Engineer: The target is a Fis family transcriptional regulator from Paraburkholderia terrae.

Target sequence: MLLPLNAAAARAQSLNYHLAFAVCRSGSGKQDNFNQLTLVMYLTWLLQQRGYGALPVERYQAAEQGIESAFVRANDCGTWELTSEAAVSFEAILALHDSQLSIVPVHLIKSAEQVLMRVVAGEIPPPIPEAS

Starting nanobody: QVQLVESGGGLVQAGGSLRLSCAASGSISSFSTMGWYRQAPGKQRELVAAIFKEWFITYADSVKGRFTLSRDNAKNTVYLQMNSLKPEDTAVYYCNVNVNELYWGQGTQVTVSS

Co-folded model of the target and the binder:
């Protein structure tokens, strides 16, 4: 009831996101890989807002900008690439996400995933505040 | 309140191409998700493609690699480029936008002859 994911489930989810990041960082990323980075970025933020983590909002803002920049580049040149700044931000986000998977109760992860699905469906605004 | 106007449907030979357009009017935002669904006679409506903002794009497996969704936020318009069309793609195609609730267009018929 208040238990986190079991170790195998947590490891599988972590591996999926870290593999997507590695592909994106290498310059070989595609639409699906950047979709995964979008999902983990928002999920990590949502869990942080519920008390699990303390990364500065600037990390999330840089990560989001990095995805947007990669999209613009893909439209212009056909290649998806993360900037060095965005890569540093995703390293921190993924490290926090791994910690969240080990301690956050499953029902809170599921609740945050439901909110995430509403964000990408356009039902509620993107949760990361815009930079001023 | 949102109104959607679809265009670009029609009859095409298998292997051909069509481009669908959907223009939205009314209160939408840059974060609104826009997309296309289709419904063949006697079947349930199914997702074809959807786009969140400009970079999060989802395709049904059956159309991946053949269809391309794009969005022009300045015109509040989404485009579905349909290539390598098959008779199985025959359906009424509905544009939608999600702004607190789902809004649907009237539908445009796509018919692919063998």

Analyst: All structures and outcomes here are computed from models of the binding interface, not measured.

Engineer: Numbering each chain sequentially, the binder's CDR2 residue Phe56 rests against target Asn35, Thr38, Leu39 and Val120. What does Phe56 to Tyr do?

Analyst: Predicted affinity is about the same, so Phe stays. Tyr touches the same residues, suggesting that the ring does the work and the hydroxyl adds little.

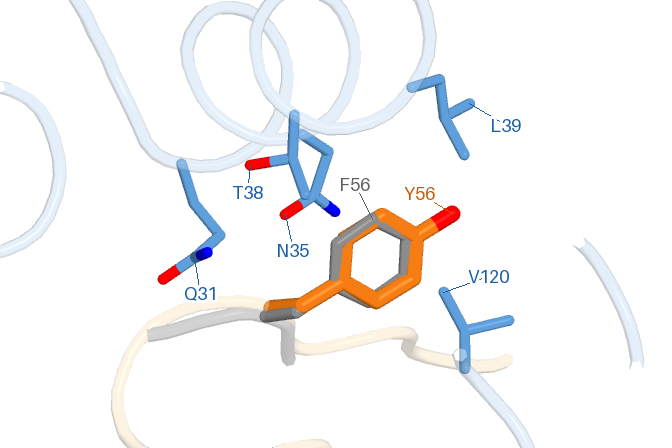
Phe56 to Tyr, with the old side chain gray, the new one orange, and target residues including Asn35, Thr38 and Val120 blue. These views use one predicted model apiece and draw its polar contacts as dashes; the discussion ignores those that don't recur across predictions.

Engineer: Binder Glu54 touches target Phe71. Its neighbor Trp55 lies against target Glu64, Ile67, Glu68 and Phe71 and hydrogen-bonds to Gln31 and Thr38. What about Glu54 to Asp with Trp55 to Tyr?

Analyst: That variant comes out behind in the prediction, with no reliable placement on the target. Smaller side chains may cover this helical surface less well, but neither change can be singled out.

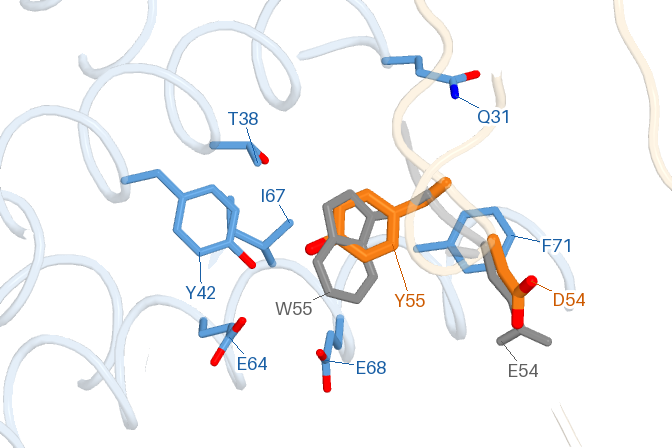
Glu54 to Asp and Trp55 to Tyr, with target Ile67, Glu68 and Phe71.

Engineer: Also in CDR2, Lys53 forms a salt bridge with target Glu64. How does Lys53 to Tyr fare?

Analyst: Predicted affinity decreases sharply, and the binding geometry becomes uncertain. Losing the positive charge opposite Glu64 is the likely cause.

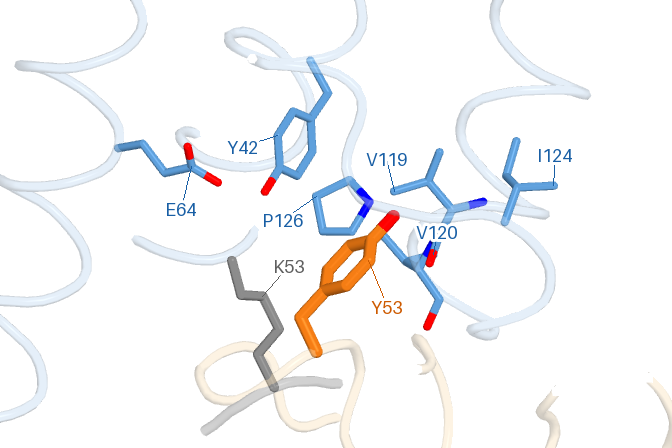
Lys53 to Tyr, laid onto the earlier design's pose, with target Tyr42 and Glu64.

Engineer: In CDR3, Asn98 only grazes target Ala121, Gly122 and Glu123. And Asn98 to Arg?

Analyst: The modelled interface improves, making this the best design so far. Arg hydrogen-bonds to the target backbone at Gly122 and Glu123 and lies along Ile124 and Pro125. Its length probably brings hydrogen-bond donors within reach of that loop. Elsewhere, binder Tyr37 gains a hydrogen bond to target Glu123, while binder Ile57 loses one to Asn35.

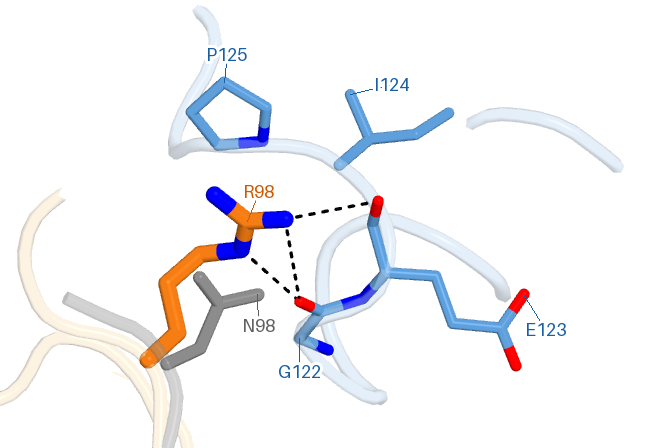
Asn98 to Arg, with the old binder laid onto the new pose beside target Gly122 through Pro125.

Engineer: With Arg98 kept, binder Trp55 contacts target Ile67, Glu68 and Phe71, and its backbone bonds to Gln31. What follows from Trp55 to Lys?

Analyst: It is expected to reduce affinity greatly. No dependable pose emerges; a flexible, charged chain presumably cannot replace a broad ring against Ile67 and Phe71.

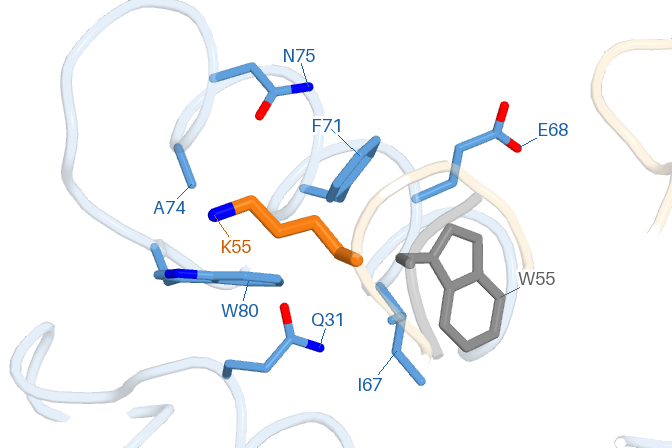
Trp55 to Lys, laid onto the earlier design's pose, with target Ile67, Glu68 and Phe71.

Engineer: Binder Phe56 still meets target Asn35, Thr38, Leu39 and Val120. What about Phe56 to Gln?

Analyst: This is far inferior by the score, and its placement is unresolved. Since Tyr is tolerated, the site seems to need a ring's nonpolar surface, which an amide lacks.

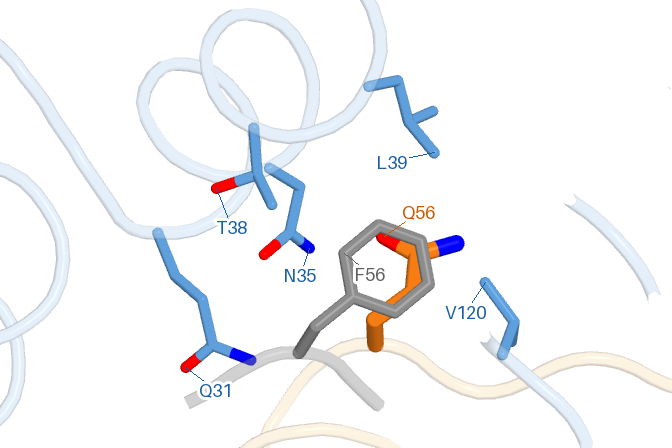
Phe56 to Gln, with target Thr38, Leu39 and Val120.

Engineer: Binder Glu54 and Trp55 share target Phe71, with Trp also covering Ile67 and Glu68. Suppose Glu54 to Arg comes with Trp55 to Phe?

Analyst: The modelled interface deteriorates badly. Arg only brushes target Glu68 and Phe71, while Phe sits against Thr38, Ile67, Glu68 and Phe71. Binder Tyr37 trades target Glu123 for the Ala121 backbone, hinting at an unfavorable shift in seating.

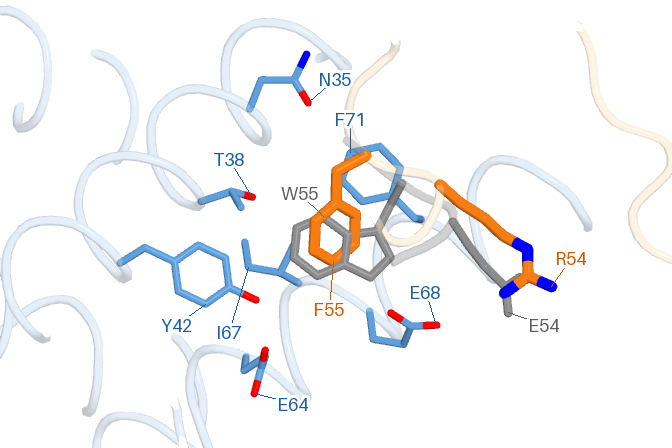
Glu54 to Arg and Trp55 to Phe, with target Thr38, Glu68 and Phe71.

Engineer: And Glu54 to Arg alone, at that contact with target Phe71?

Analyst: The prediction is essentially level, so the change is not kept. Arg retains Phe71 and forms a salt bridge with target Glu68, perhaps gaining only what it costs to shed water. This implicates Phe55, or the combination, in the previous loss.

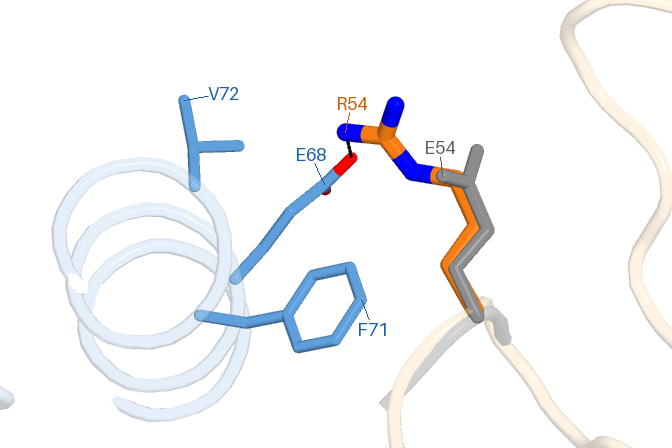
Glu54 to Arg, with target Glu68, Phe71 and Val72.

Engineer: What if Glu54 to Arg is paired with Asn96 to Val in CDR3, where Asn scarcely reaches target Ala121?

Analyst: Predicted affinity increases, and both changes enter the best design so far. Arg54 again pairs with target Glu68, binder Lys53 gains a salt bridge to Glu130, and binder Leu102 meets Gly122. Arg54 alone is neutral, so Val96 appears to matter, alone or in combination. It has no persistent target contact and may act by shaping CDR3.

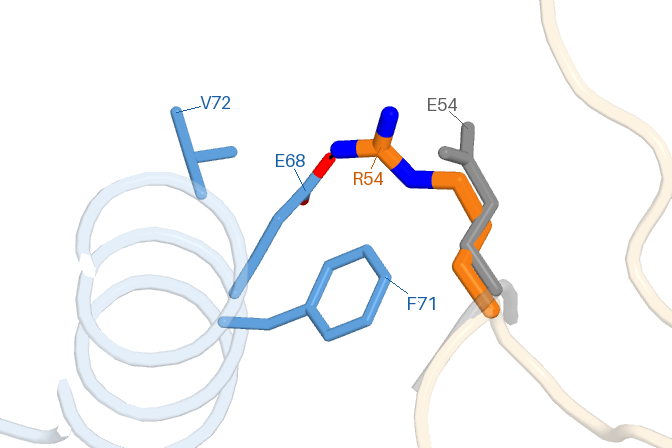
Glu54 to Arg in the paired variant, with target Glu68 and Phe71.

Engineer: Binder Lys53 now bridges target Glu64 and Glu130, and Thr58 in CDR2 skims target Val120. What do Lys53 to Tyr and Thr58 to Trp give?

Analyst: They come out far behind in the prediction, without a trustworthy pose. Losing the lysine's charge could account for that, as before, so Trp58 cannot be judged.

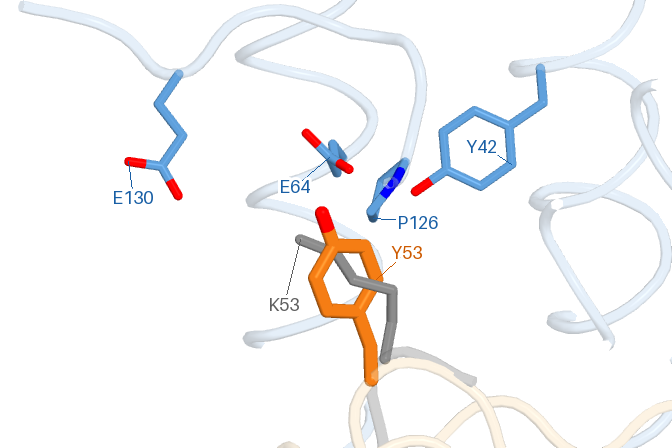
Lys53 to Tyr, with target Glu64 and Glu130.

Engineer: Binder Trp55 currently covers target Glu64, Ile67, Glu68 and Phe71, with hydrogen bonds to Gln31 and Thr38. How about Trp55 to Phe by itself?

Analyst: Predicted affinity decreases. Phe keeps much of the packing but loses Glu64 and the hydrogen bonds, and binder Arg54 leaves target Phe71. The smaller ring, lacking the indole NH, probably fits this setting less well.

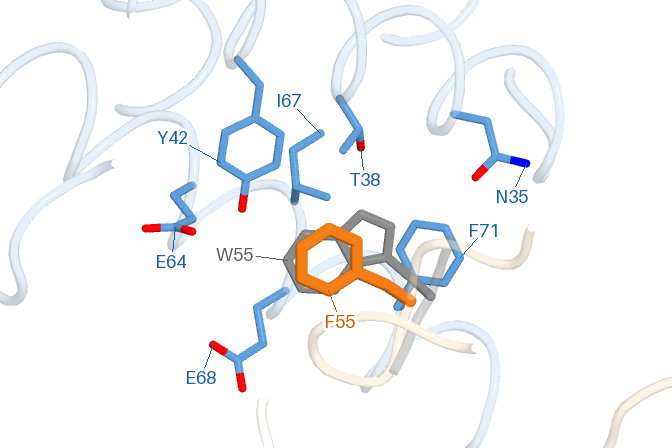
Trp55 to Phe, with target Thr38, Glu64, Ile67 and Phe71.

Engineer: Binder Arg54 engages target Glu68 and Phe71, while Leu102 in CDR3 rests on target Gly122. What about Arg54 to Glu with Leu102 to Glu?

Analyst: By the score, the pair is greatly inferior. Glu54 keeps only Phe71, Glu102 makes no lasting contact, and binder Lys53 loses target Glu130. Added negative charge probably suits this glutamate-rich site poorly, though each change's share is unknown.

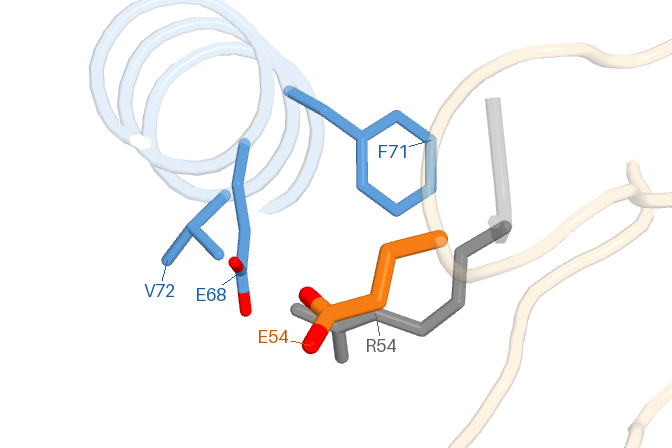
Arg54 to Glu, with target Glu68, Phe71 and Val72.

Engineer: Ala50 in CDR2 makes only faint contact with target Val120. What happens with Ala50 to Leu?

Analyst: The modelled interface deteriorates severely. Leu reaches target Ala121, but binder Thr33 loses both that residue and its hydrogen bond to the Val120 backbone, and binder Tyr37 loses Glu123. The extra bulk seems to wedge these neighbors away from the target.

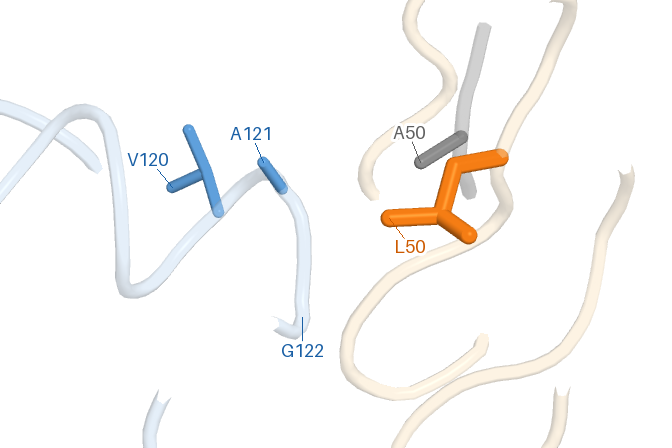
Ala50 to Leu, with target Val120, Ala121 and Gly122.

Engineer: Take binder Trp55, against the target's Ile67 and Phe71 patch, and Thr58, at the edge of target Val120. How does Trp55 to Phe with Thr58 to Asp compare?

Analyst: Predicted affinity decreases steeply. Phe's packing narrows to Ile67 and Phe71, Asp grazes target Met117 and Val120, and binder Lys53 loses Glu130. The drop exceeds that for Phe55 alone, suggesting a cost to placing a charge beside nonpolar residues.

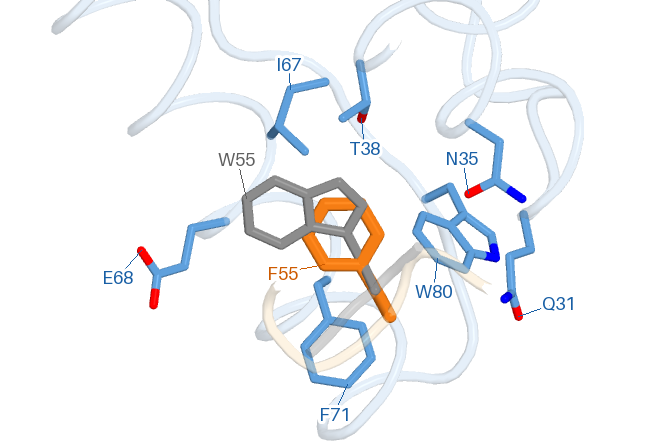
Trp55 to Phe, with target Gln31, Ile67 and Phe71.

Engineer: Returning to binder Arg54, paired with target Glu68, and Leu102, on target Gly122, what about Arg54 to Leu with Leu102 to Asn?

Analyst: Together they are expected to reduce affinity substantially. Leu54 keeps target Phe71 without the salt bridge, Asn102 hardly reaches Gly122, and binder Thr33 and Lys53 lose bonds to Val120 and Glu130, respectively. No acid is added here, so lost Leu102 packing may contribute in both variants that replace it, although neither isolates it.

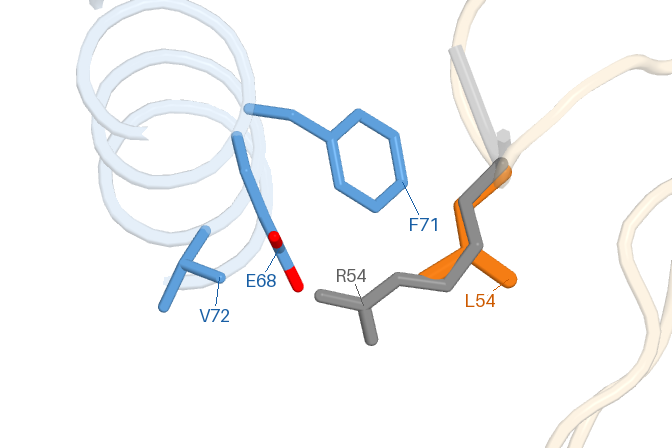
Arg54 to Leu, with target Glu68, Phe71 and Val72.

Engineer: Binder Arg98 hydrogen-bonds to the target's Gly122 backbone and runs along Ile124 and Pro125. And Arg98 to Tyr?

Analyst: The prediction puts it far behind, with no well-defined docking. A rigid ring probably cannot follow the loop and donate hydrogen bonds as Arg does.

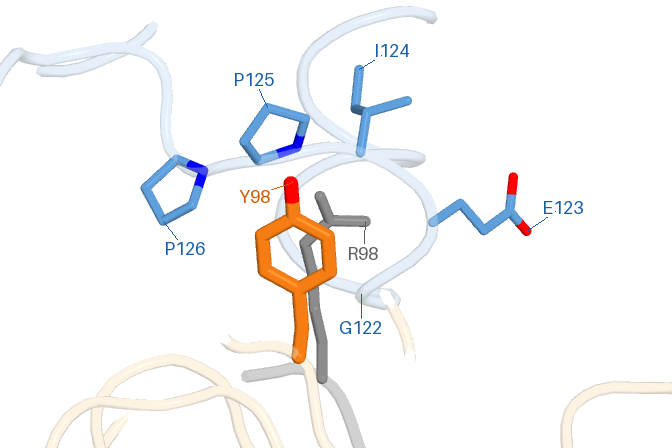
Arg98 to Tyr, with target Gly122 through Pro126.

Engineer: Phe52 in CDR2 nestles among target Tyr42, Val119, Val120 and Pro126. What does Phe52 to Leu do?

Analyst: There is a large decrease in predicted affinity. Leu keeps those contacts except Tyr42, while binder Thr33 and Tyr37 lose their hydrogen bonds to Val120 and Glu123. Hydrophobicity alone seems insufficient without the ring's reach and shape.

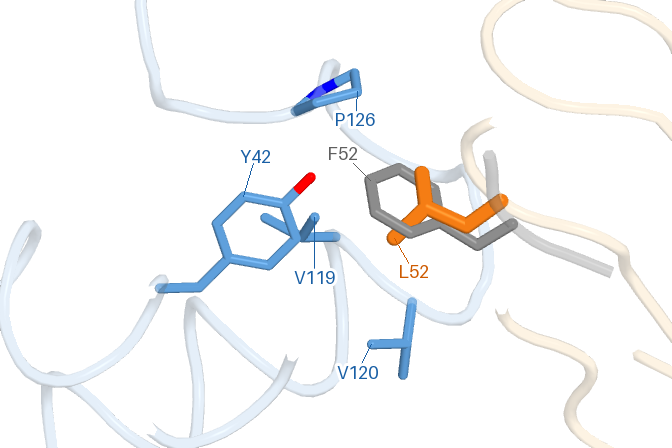
Phe52 to Leu, with target Tyr42, Val119, Val120 and Pro126.

Engineer: Binder Trp55 still spans target Thr38 and the Glu64 to Phe71 stretch, whereas Val99 in CDR3 has no stable target contact. What about Trp55 to Phe with Val99 to Gly?

Analyst: This variant comes out ahead in the prediction, and both changes are kept. Phe55 contacts target Thr38, Tyr42, Ile67, Glu68 and Phe71. Binder Phe56 trades Asn35 for Tyr42, binder Arg54 reaches Val72, and binder Thr33 bonds to the Val119 backbone. Phe55 alone is a loss, so Gly99 makes the difference here, yet it has no consistent target contact to explain why. Its flexibility may let the binder settle differently.

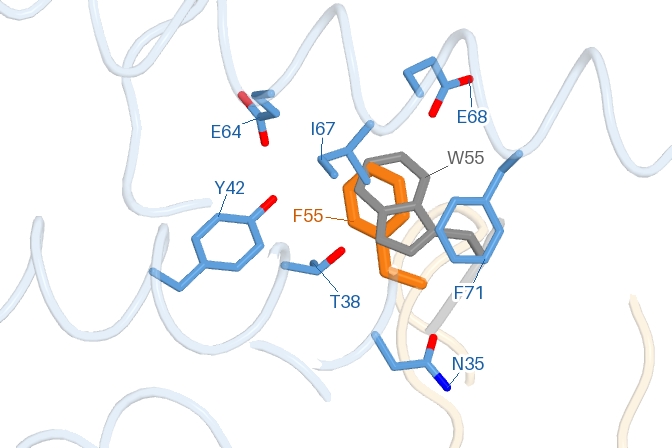
Trp55 to Phe, with target Thr38, Tyr42, Ile67 and Phe71.

Engineer: Which design is best overall?

Analyst: That one, which is far superior to the start by the score and has a confidently modelled interface. It carries Glu54 to Arg, Trp55 to Phe, Asn96 to Val, Asn98 to Arg and Val99 to Gly.

Final sequence: QVQLVESGGGLVQAGGSLRLSCAASGSISSFSTMGWYRQAPGKQRELVAAIFKRFFITYADSVKGRFTLSRDNAKNTVYLQMNSLKPEDTAVYYCVVRGNELYWGQGTQVTVSS

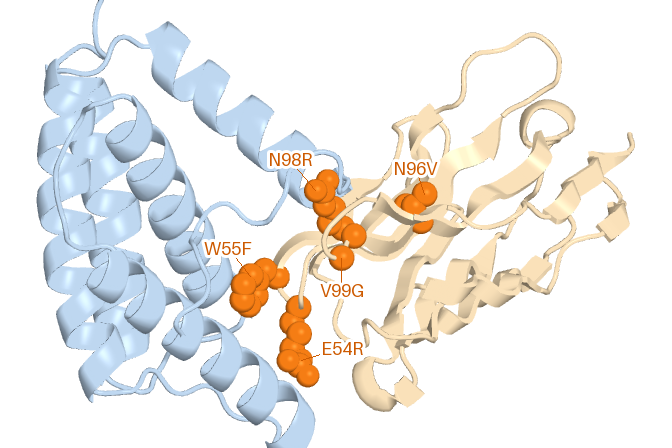
The final complex, with the target pale blue, the binder pale orange and side chains that differ from the start as orange spheres.

Engineer: What does this target want from a binder?

Analyst: The predictions favor aromatic CDR2 residues against the target's helices, around Tyr42, Ile67, Phe71 and Val120: Phe at 52, Phe or Tyr at 56, and Trp at 55, or Phe when Gly99 accompanies it. They favor Lys53 opposite target Glu64, and Arg98 bonding to the backbone of the Gly122 loop, with binder Thr33 holding the adjoining stretch. Arg54 pairs with target Glu68, though the modelled gain appears only alongside Val96.

They disfavor bulk at binder position 50, Asp at 58 alongside Phe55, nonaromatic replacements for the rings, Tyr at 53 or 98, and replacing Arg54 and Leu102 together. Positions such as 96 and 99 deserve attention despite their lack of contacts, because they can alter how a change at the interface fares in the prediction.